# Side-chain edits in a nanobody designed against RelE

The surface covered by this nanobody combines helices, a loop and a neighbouring strand of the bacterial addiction module toxin RelE. All structures and outcomes here are computational predictions, untested by experiment.

Target sequence: MTLPKKEDYIFYQGEKFQVEFYFTKTGKMPAKEYLEKESLDVQVKLAALVKYIADYGRLYDITKFRKVDSRDNIFEFKPVNHRFFSFFYKGRKIIITNAYMKKSQKVSKGDLEKARNMKKAYADRIKGGIYYEKN

Starting nanobody: QWQLVESGGGLVQAGGSLRLSCTASGFTFSRYFMGWYRQTAGNEREWVALINNPDETAYADSVKGRFTISRDNAKNTVYLQMNSLKPEDTAVYYCTAARGTAILNGRAYWGQGTPVTVSS

This is the structural model for those sequences.
Amino acid sequence: MTLPKKEDYIFYQGEKFQVEFYFTKTGKMPAKEYLEKESLDVQVKLAALVKYIADYGRLYDITKFRKVDSRDNIFEFKPVNHRFFSFFYKGRKIIITNAYMKKSQKVSKGDLEKARNMKKAYADRIKGGIYYEKN
Amino acid sequence: QWQLVESGGGLVQAGGSLRLSCTASGFTFSRYFMGWYRQTAGNEREWVALINNPDETAYADSVKGRFTISRDNAKNTVYLQMNSLKPEDTAVYYCTAARGTAILNGRAYWGQGTPVTVSS
């Protein structure tokens, strides 16, 4: 059994959104693995941003959360100097794909492309009925 | 059945100190992130401090420099040393425990709470 359980991929269940980590076909969760390697300060700050958006539905402060890619509607959470890419999905879901440490003022093109690919993979696997465990 | 039991709360004058304790059972303590939240009347629980093992800690801005979280894995106990207490620190303090990022999202084990009152 390679698919993760709800307790592994659900980051936060809020009043407006459920926030999840994306998982690959082999069950790896790139954003979760990145987060677990970071200091508790980064982890707490991301969790605060996630909780706010998931409970209230919006966060107007673009220094903390913003859209970074209009073509594929990719958003980023911005705890400290880290960036966690995400997208909204039907069913009141936010899916966090991958992350990187900001080293310059420009968005990392390589990491953004990974987020786009993960969004496409998520949508394809949902359409194929092979992303979430049945039951 | 897991259990978290807080102690050490009470009434203290502003500028004073208290040390909260939380003793855990029913799970492998050393594998769990431990933390403290607090709740004032009419408000949601708010995060105060977290500790991973070994000794990686984080604090809410409102308590940095005044509160210190620590743990003793041999005694299955997490502590919160609260110094320079202010009236706004008055709350019920809850111990929490979870594996990994679950401690960050409220899907943690929770204690019953220990009240702290700081008088002016």

Residues are numbered sequentially along each chain, not by an antibody scheme. Every edit is in the nanobody, whose binding loops are called CDRs. Each mutant is compared with the parent sequence, meaning the best design so far.

1. T101D puts aspartate in CDR3. The starting nanobody cannot be placed reliably on RelE, so the contacts of Thr101 are unknown. The mutant is predicted to bind more weakly and is set aside. Its placement is also uncertain, so a penalty for the added charge is only a possibility.

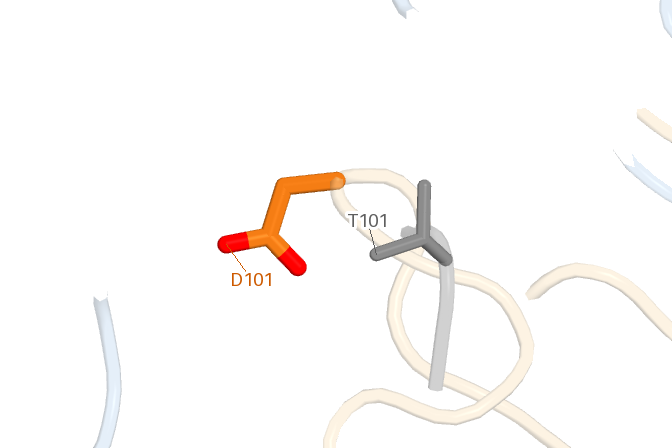
T101D, with the old binder laid onto the new pose, shows the old side chain in gray and the new in orange, while no target residue (blue in close-ups) is near enough to draw. Throughout, dashed lines are the polar contacts of just the one model drawn; the text goes by what most predictions agree on, which may be fewer bonds.

2. E56H exchanges the acidic Glu56 of CDR2, whose partners are likewise unknown, for histidine. Predicted affinity is about the same, and the parent sequence stays. No dependable pose emerges, but the negative charge seems dispensable in this background.

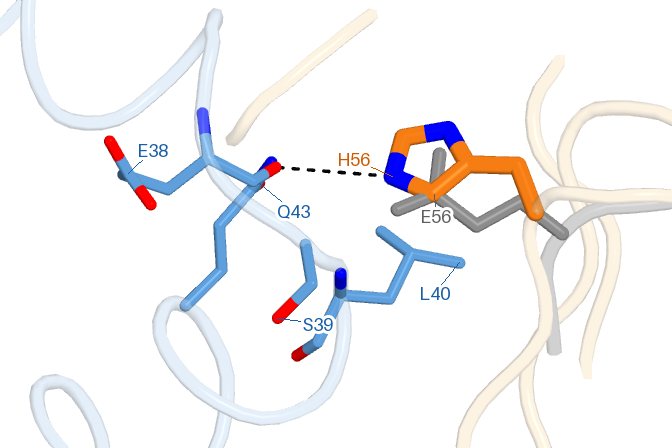
E56H is shown with target residues Glu38, Ser39, Leu40 and Gln43.

3. T57H places a larger ring at the next CDR2 position, where Thr57 has no assignable contacts. The edit is expected to leave affinity essentially unchanged and is not kept. The complex remains too uncertain to show why.

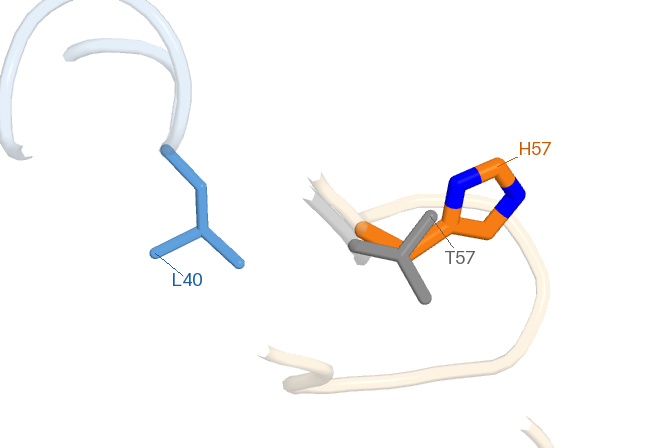
T57H appears beside the target's Leu40.

4. E56Y replaces Glu56, still without defined partners, with tyrosine. This edit is expected to reduce affinity, so glutamate stays. Tyr56 cannot be located reliably, though the contrast with histidine suggests that a larger, less polar ring suits the position less well.

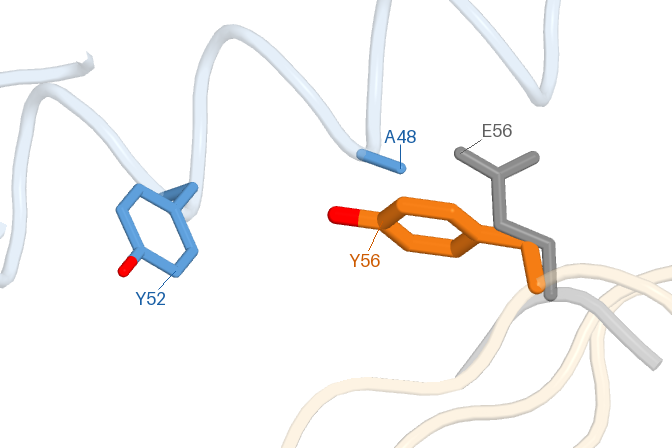
E56Y is drawn with target residues Ala48 and Tyr52, the old binder laid onto the new pose.

5. E56F gives the same position phenylalanine, which lacks tyrosine's hydroxyl. The mutant is predicted to bind more weakly and is dropped. Its contacts are unresolved, but the hydroxyl alone is unlikely to explain the tyrosine result.

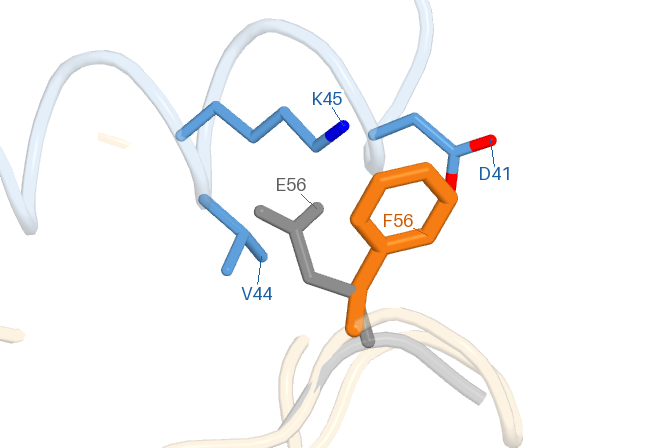
E56F is drawn with target residues Asp41, Val44 and Lys45, the old binder laid onto the new pose.

6. L50R turns the hydrophobic Leu50 of CDR2, whose contacts are undetermined, into a long, positively charged arginine. Reduced affinity is expected, and leucine is retained. Loss of a nonpolar surface may be responsible, although there is no trustworthy pose to confirm it.

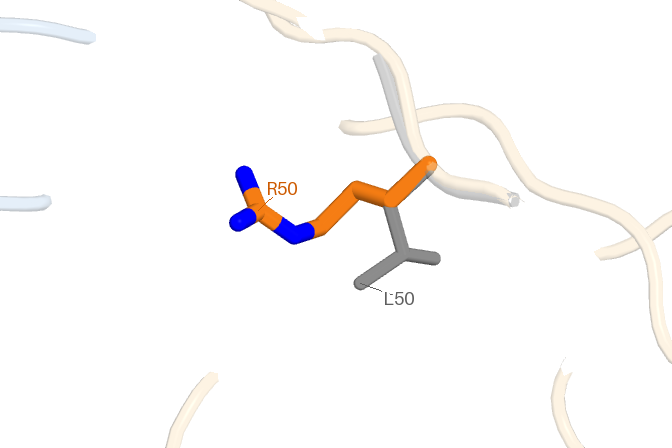
L50R is shown with the old binder laid onto the new pose and no target residue close enough to draw.

7. E56L substitutes a branched, nonaromatic side chain for the still unplaced Glu56. Weaker binding is predicted, leaving the parent sequence as it was. The pose is again unsettled, but tyrosine, phenylalanine and leucine together suggest that hydrophobic groups fit poorly here.

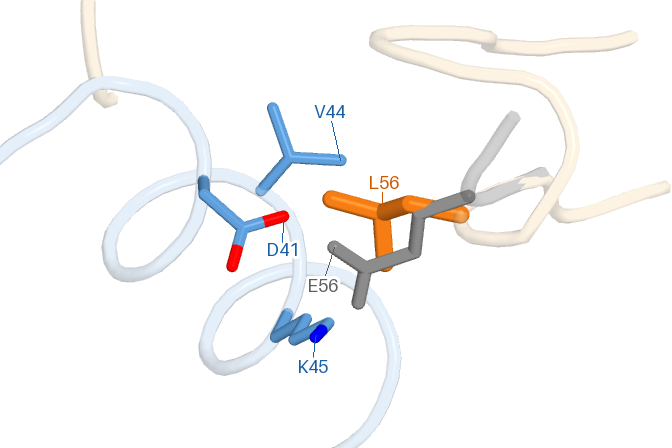
E56L is drawn with target residues Asp41, Val44 and Lys45, the old binder laid onto the new pose.

8. R107Y changes Arg107 of CDR3, which has no established partners, to tyrosine. The mutant is predicted to bind more tightly and becomes the parent sequence. The complex now has a defined pose, with Tyr107 lying against the target's Lys6, Glu7 and Ile10. An aromatic ring probably offers a firmer packing surface than flexible arginine, and removing a positive charge near Lys6 may also help.

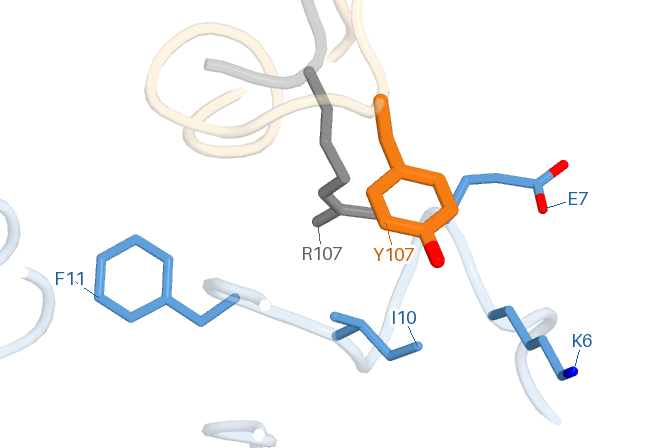
R107Y is shown among target residues Lys6, Glu7, Ile10 and Phe11.

9. N105E alters Asn105 of CDR3, which hydrogen-bonds to the backbone of RelE's Ile10 and Phe11 and rests against Phe11. The edit is expected to reduce affinity and is discarded. The nanobody loses its defined placement, perhaps because a carboxylate is costly to strip of water beside these nonpolar residues.

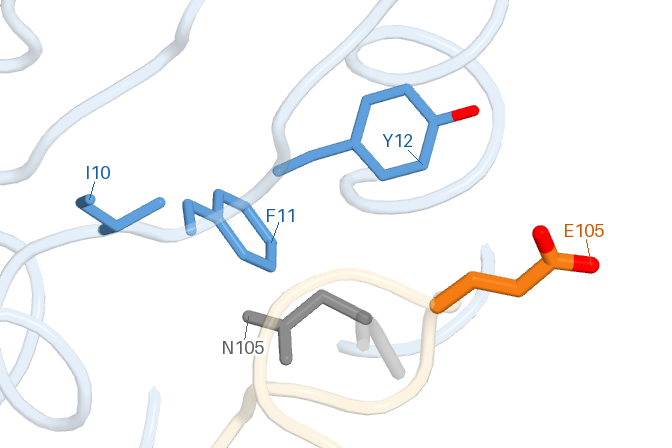
N105E appears with target residues Ile10, Phe11 and Tyr12.

10. N105D swaps the same backbone-bonded asparagine for an acid of nearly identical shape. The prediction is weaker binding, so Asn105 remains. No reliable pose is found. Since size hardly changes, the likely cause is the charge or the loss of the amide's hydrogen-bond donor.

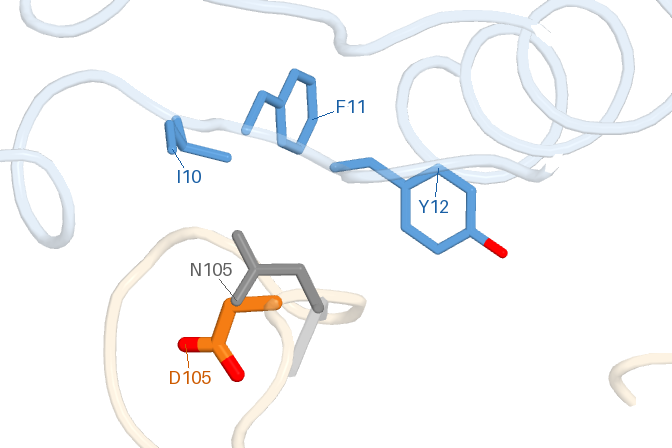
N105D appears with target residues Ile10, Phe11 and Tyr12.

11. E56F is now made in the parent sequence carrying Tyr107. Here Glu56 lies against the target's Ser39 and Leu40 and hydrogen-bonds to the Leu40 backbone. The mutant is predicted to bind far more weakly and is rejected. Its pose becomes uncertain, plausibly because a phenyl ring cannot replace that hydrogen bond. A preference for a suitably placed polar group would also fit the earlier tolerance of histidine.

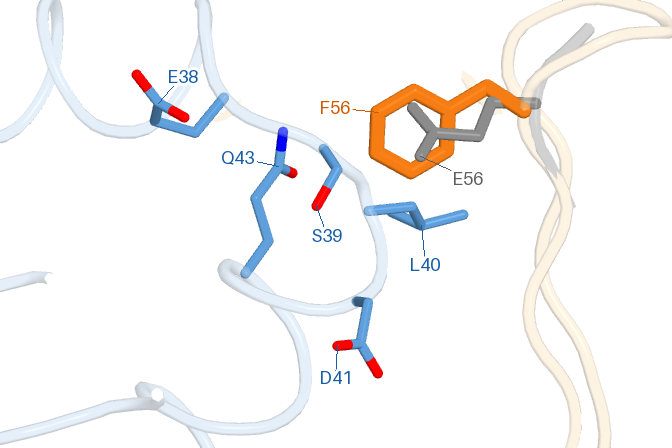
E56F is laid onto the earlier design's pose, with target residues Glu38, Ser39, Leu40, Asp41 and Gln43.

12. N105F replaces the amide that bonds to the backbone of RelE's Ile10 and Phe11 with a phenyl ring. This edit is expected to enhance affinity greatly and is carried forward. Phe105 contacts Phe11 and Tyr12 on the target's strand and Ala47 and Lys51 on its helix. Bridging these elements probably outweighs the lost hydrogen bonds. The pose also shifts: the nanobody's Tyr107 leaves Glu7 and Ile10 to lie against Tyr12 and hydrogen-bond to the Gln13 backbone, while its Thr101 loses contact with the target's Leu35. Some of the gain may come from this rearrangement.

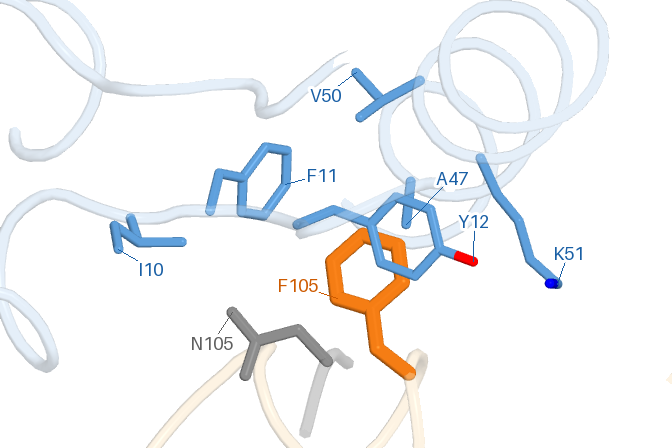
N105F is shown among target residues Ile10, Phe11, Tyr12, Ala47, Val50 and Lys51.

13. F105I puts isoleucine in place of the ring touching RelE's Phe11, Tyr12, Ala47 and Lys51. Much weaker binding is predicted, and Phe105 is kept. The mutant cannot be positioned with confidence. Hydrophobicity alone seems insufficient, as the site probably needs the reach and flat face of a ring.

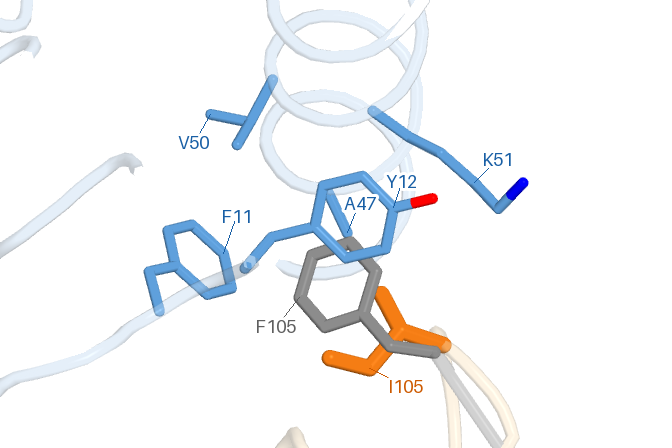
F105I is shown among target residues Phe11, Tyr12, Ala47, Val50 and Lys51.

14. L50Q introduces a neutral, polar side chain where Leu50 meets the target's Leu40. Affinity is expected to fall sharply, so the edit is dropped. No dependable pose remains. Together with the arginine result, this suggests that the nonpolar contact between the leucines matters.

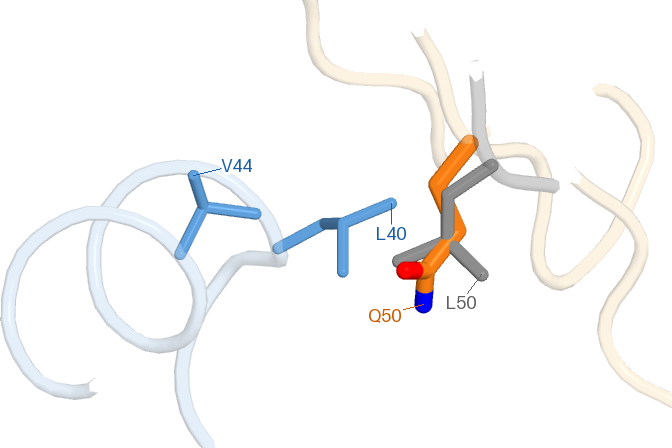
L50Q is drawn beside target residues Leu40 and Val44.

15. T57I makes Thr57, which only grazes RelE's Leu40, larger and more hydrophobic. The mutant is predicted to bind more weakly, and threonine stays. Ile57 makes similarly marginal contact, while the neighbouring Glu56 loses its hydrogen bond to the Leu40 backbone. The edit thus appears to disturb a useful interaction without adding one.

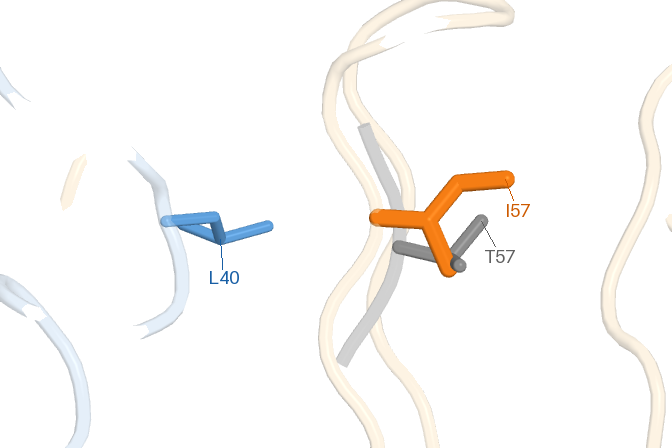
T57I appears beside the target's Leu40.

16. T101I makes the same substitution in CDR3, where Thr101 rests against the target's Gln43. Far tighter binding is predicted, making this mutant the parent sequence. Ile101 keeps that contact and also reaches RelE's Phe11 and Val44. Elsewhere, the nanobody's Trp47 parts from Val44 and its Leu104 from the target's Ala47. Burying more nonpolar surface between strand and helix probably repays those losses, a reading consistent with aspartate's poorer showing here.

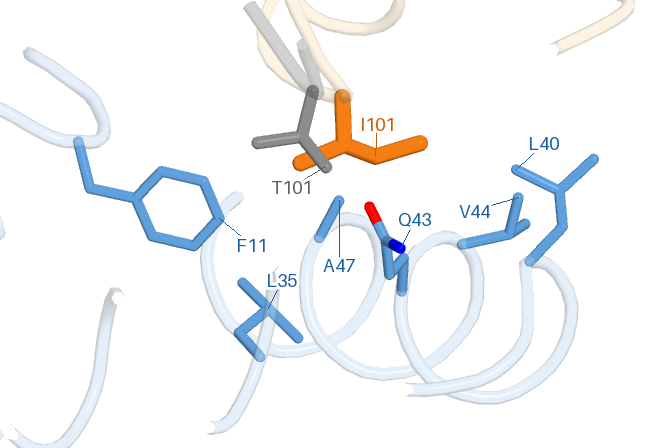
T101I is shown among target residues Phe11, Leu35, Leu40, Gln43, Val44 and Ala47.

17. P54K replaces Pro54 of CDR2, which has no persistent contact with RelE, with lysine. Expected affinity is about level, and the edit is not adopted. Lys54 merely brushes the target's Glu36 and Lys37, probably too loosely for its charge to matter.

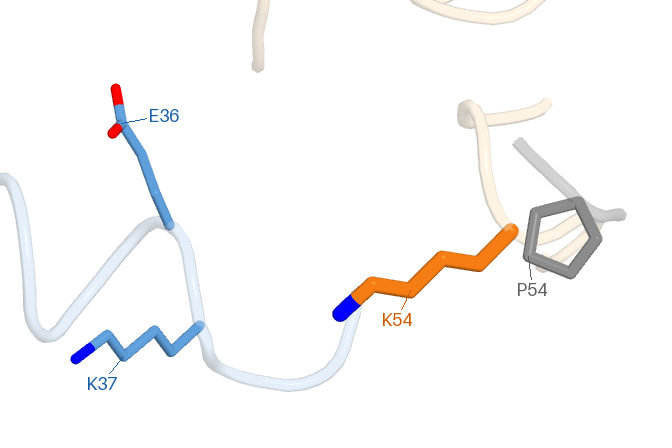
P54K is drawn with target residues Glu36 and Lys37.

18. Y107N shortens the residue that lies against RelE's Tyr12 and hydrogen-bonds to the Gln13 backbone. The edit is expected to reduce affinity, so tyrosine is retained. Asn107 makes no lasting contact with the target, presumably because it lacks the ring's length and packing surface.

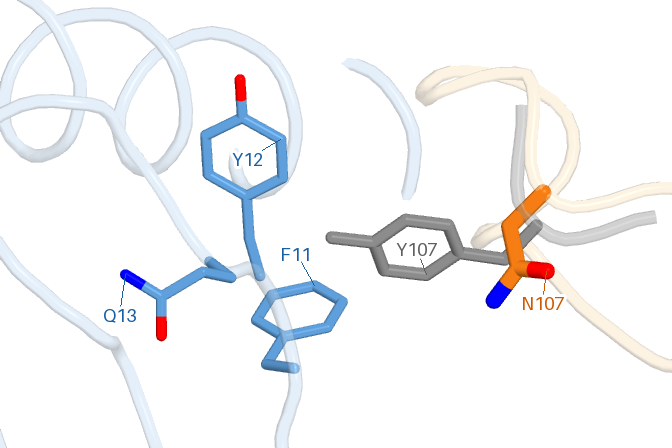
Y107N appears with target residues Phe11, Tyr12 and Gln13.

The best design of the series combines T101I, N105F and R107Y. It has a confidently modelled interface and is predicted to bind far more tightly than the starting nanobody.

Final sequence: QWQLVESGGGLVQAGGSLRLSCTASGFTFSRYFMGWYRQTAGNEREWVALINNPDETAYADSVKGRFTISRDNAKNTVYLQMNSLKPEDTAVYYCTAARGIAILFGYAYWGQGTPVTVSS

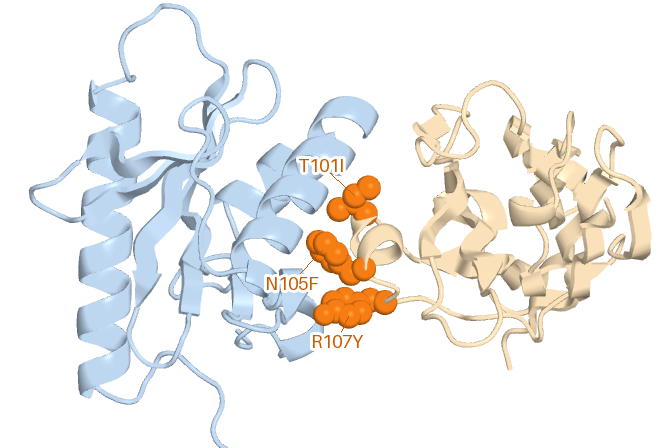
The whole final complex shows RelE in pale blue and the nanobody in pale orange, with side chains that differ from the start as orange spheres.

Against this surface, the predictions favor a CDR3 that spans RelE's strand and helix with hydrophobic and aromatic side chains. Position 105 does best with a phenyl ring reaching the target's Phe11, Tyr12, Ala47 and Lys51. Position 101 suits a branched, nonpolar residue against Phe11, Gln43 and Val44, with the nanobody's Leu104 also covering Val44. Position 107 favors tyrosine, which meets the target's Tyr12 and the Gln13 backbone. In CDR2, leucine at 50 and a polar residue such as glutamate at 56 engage RelE's Leu40 through packing and a backbone hydrogen bond.

The predictions disfavor acids at nanobody positions 101 and 105, isoleucine at 105 or 57, arginine or asparagine at 107, polar or charged residues at 50, and hydrophobic ones at 56. Added hydrophobicity appears to help where its shape fits the target and its packing repays any hydrogen bond it displaces.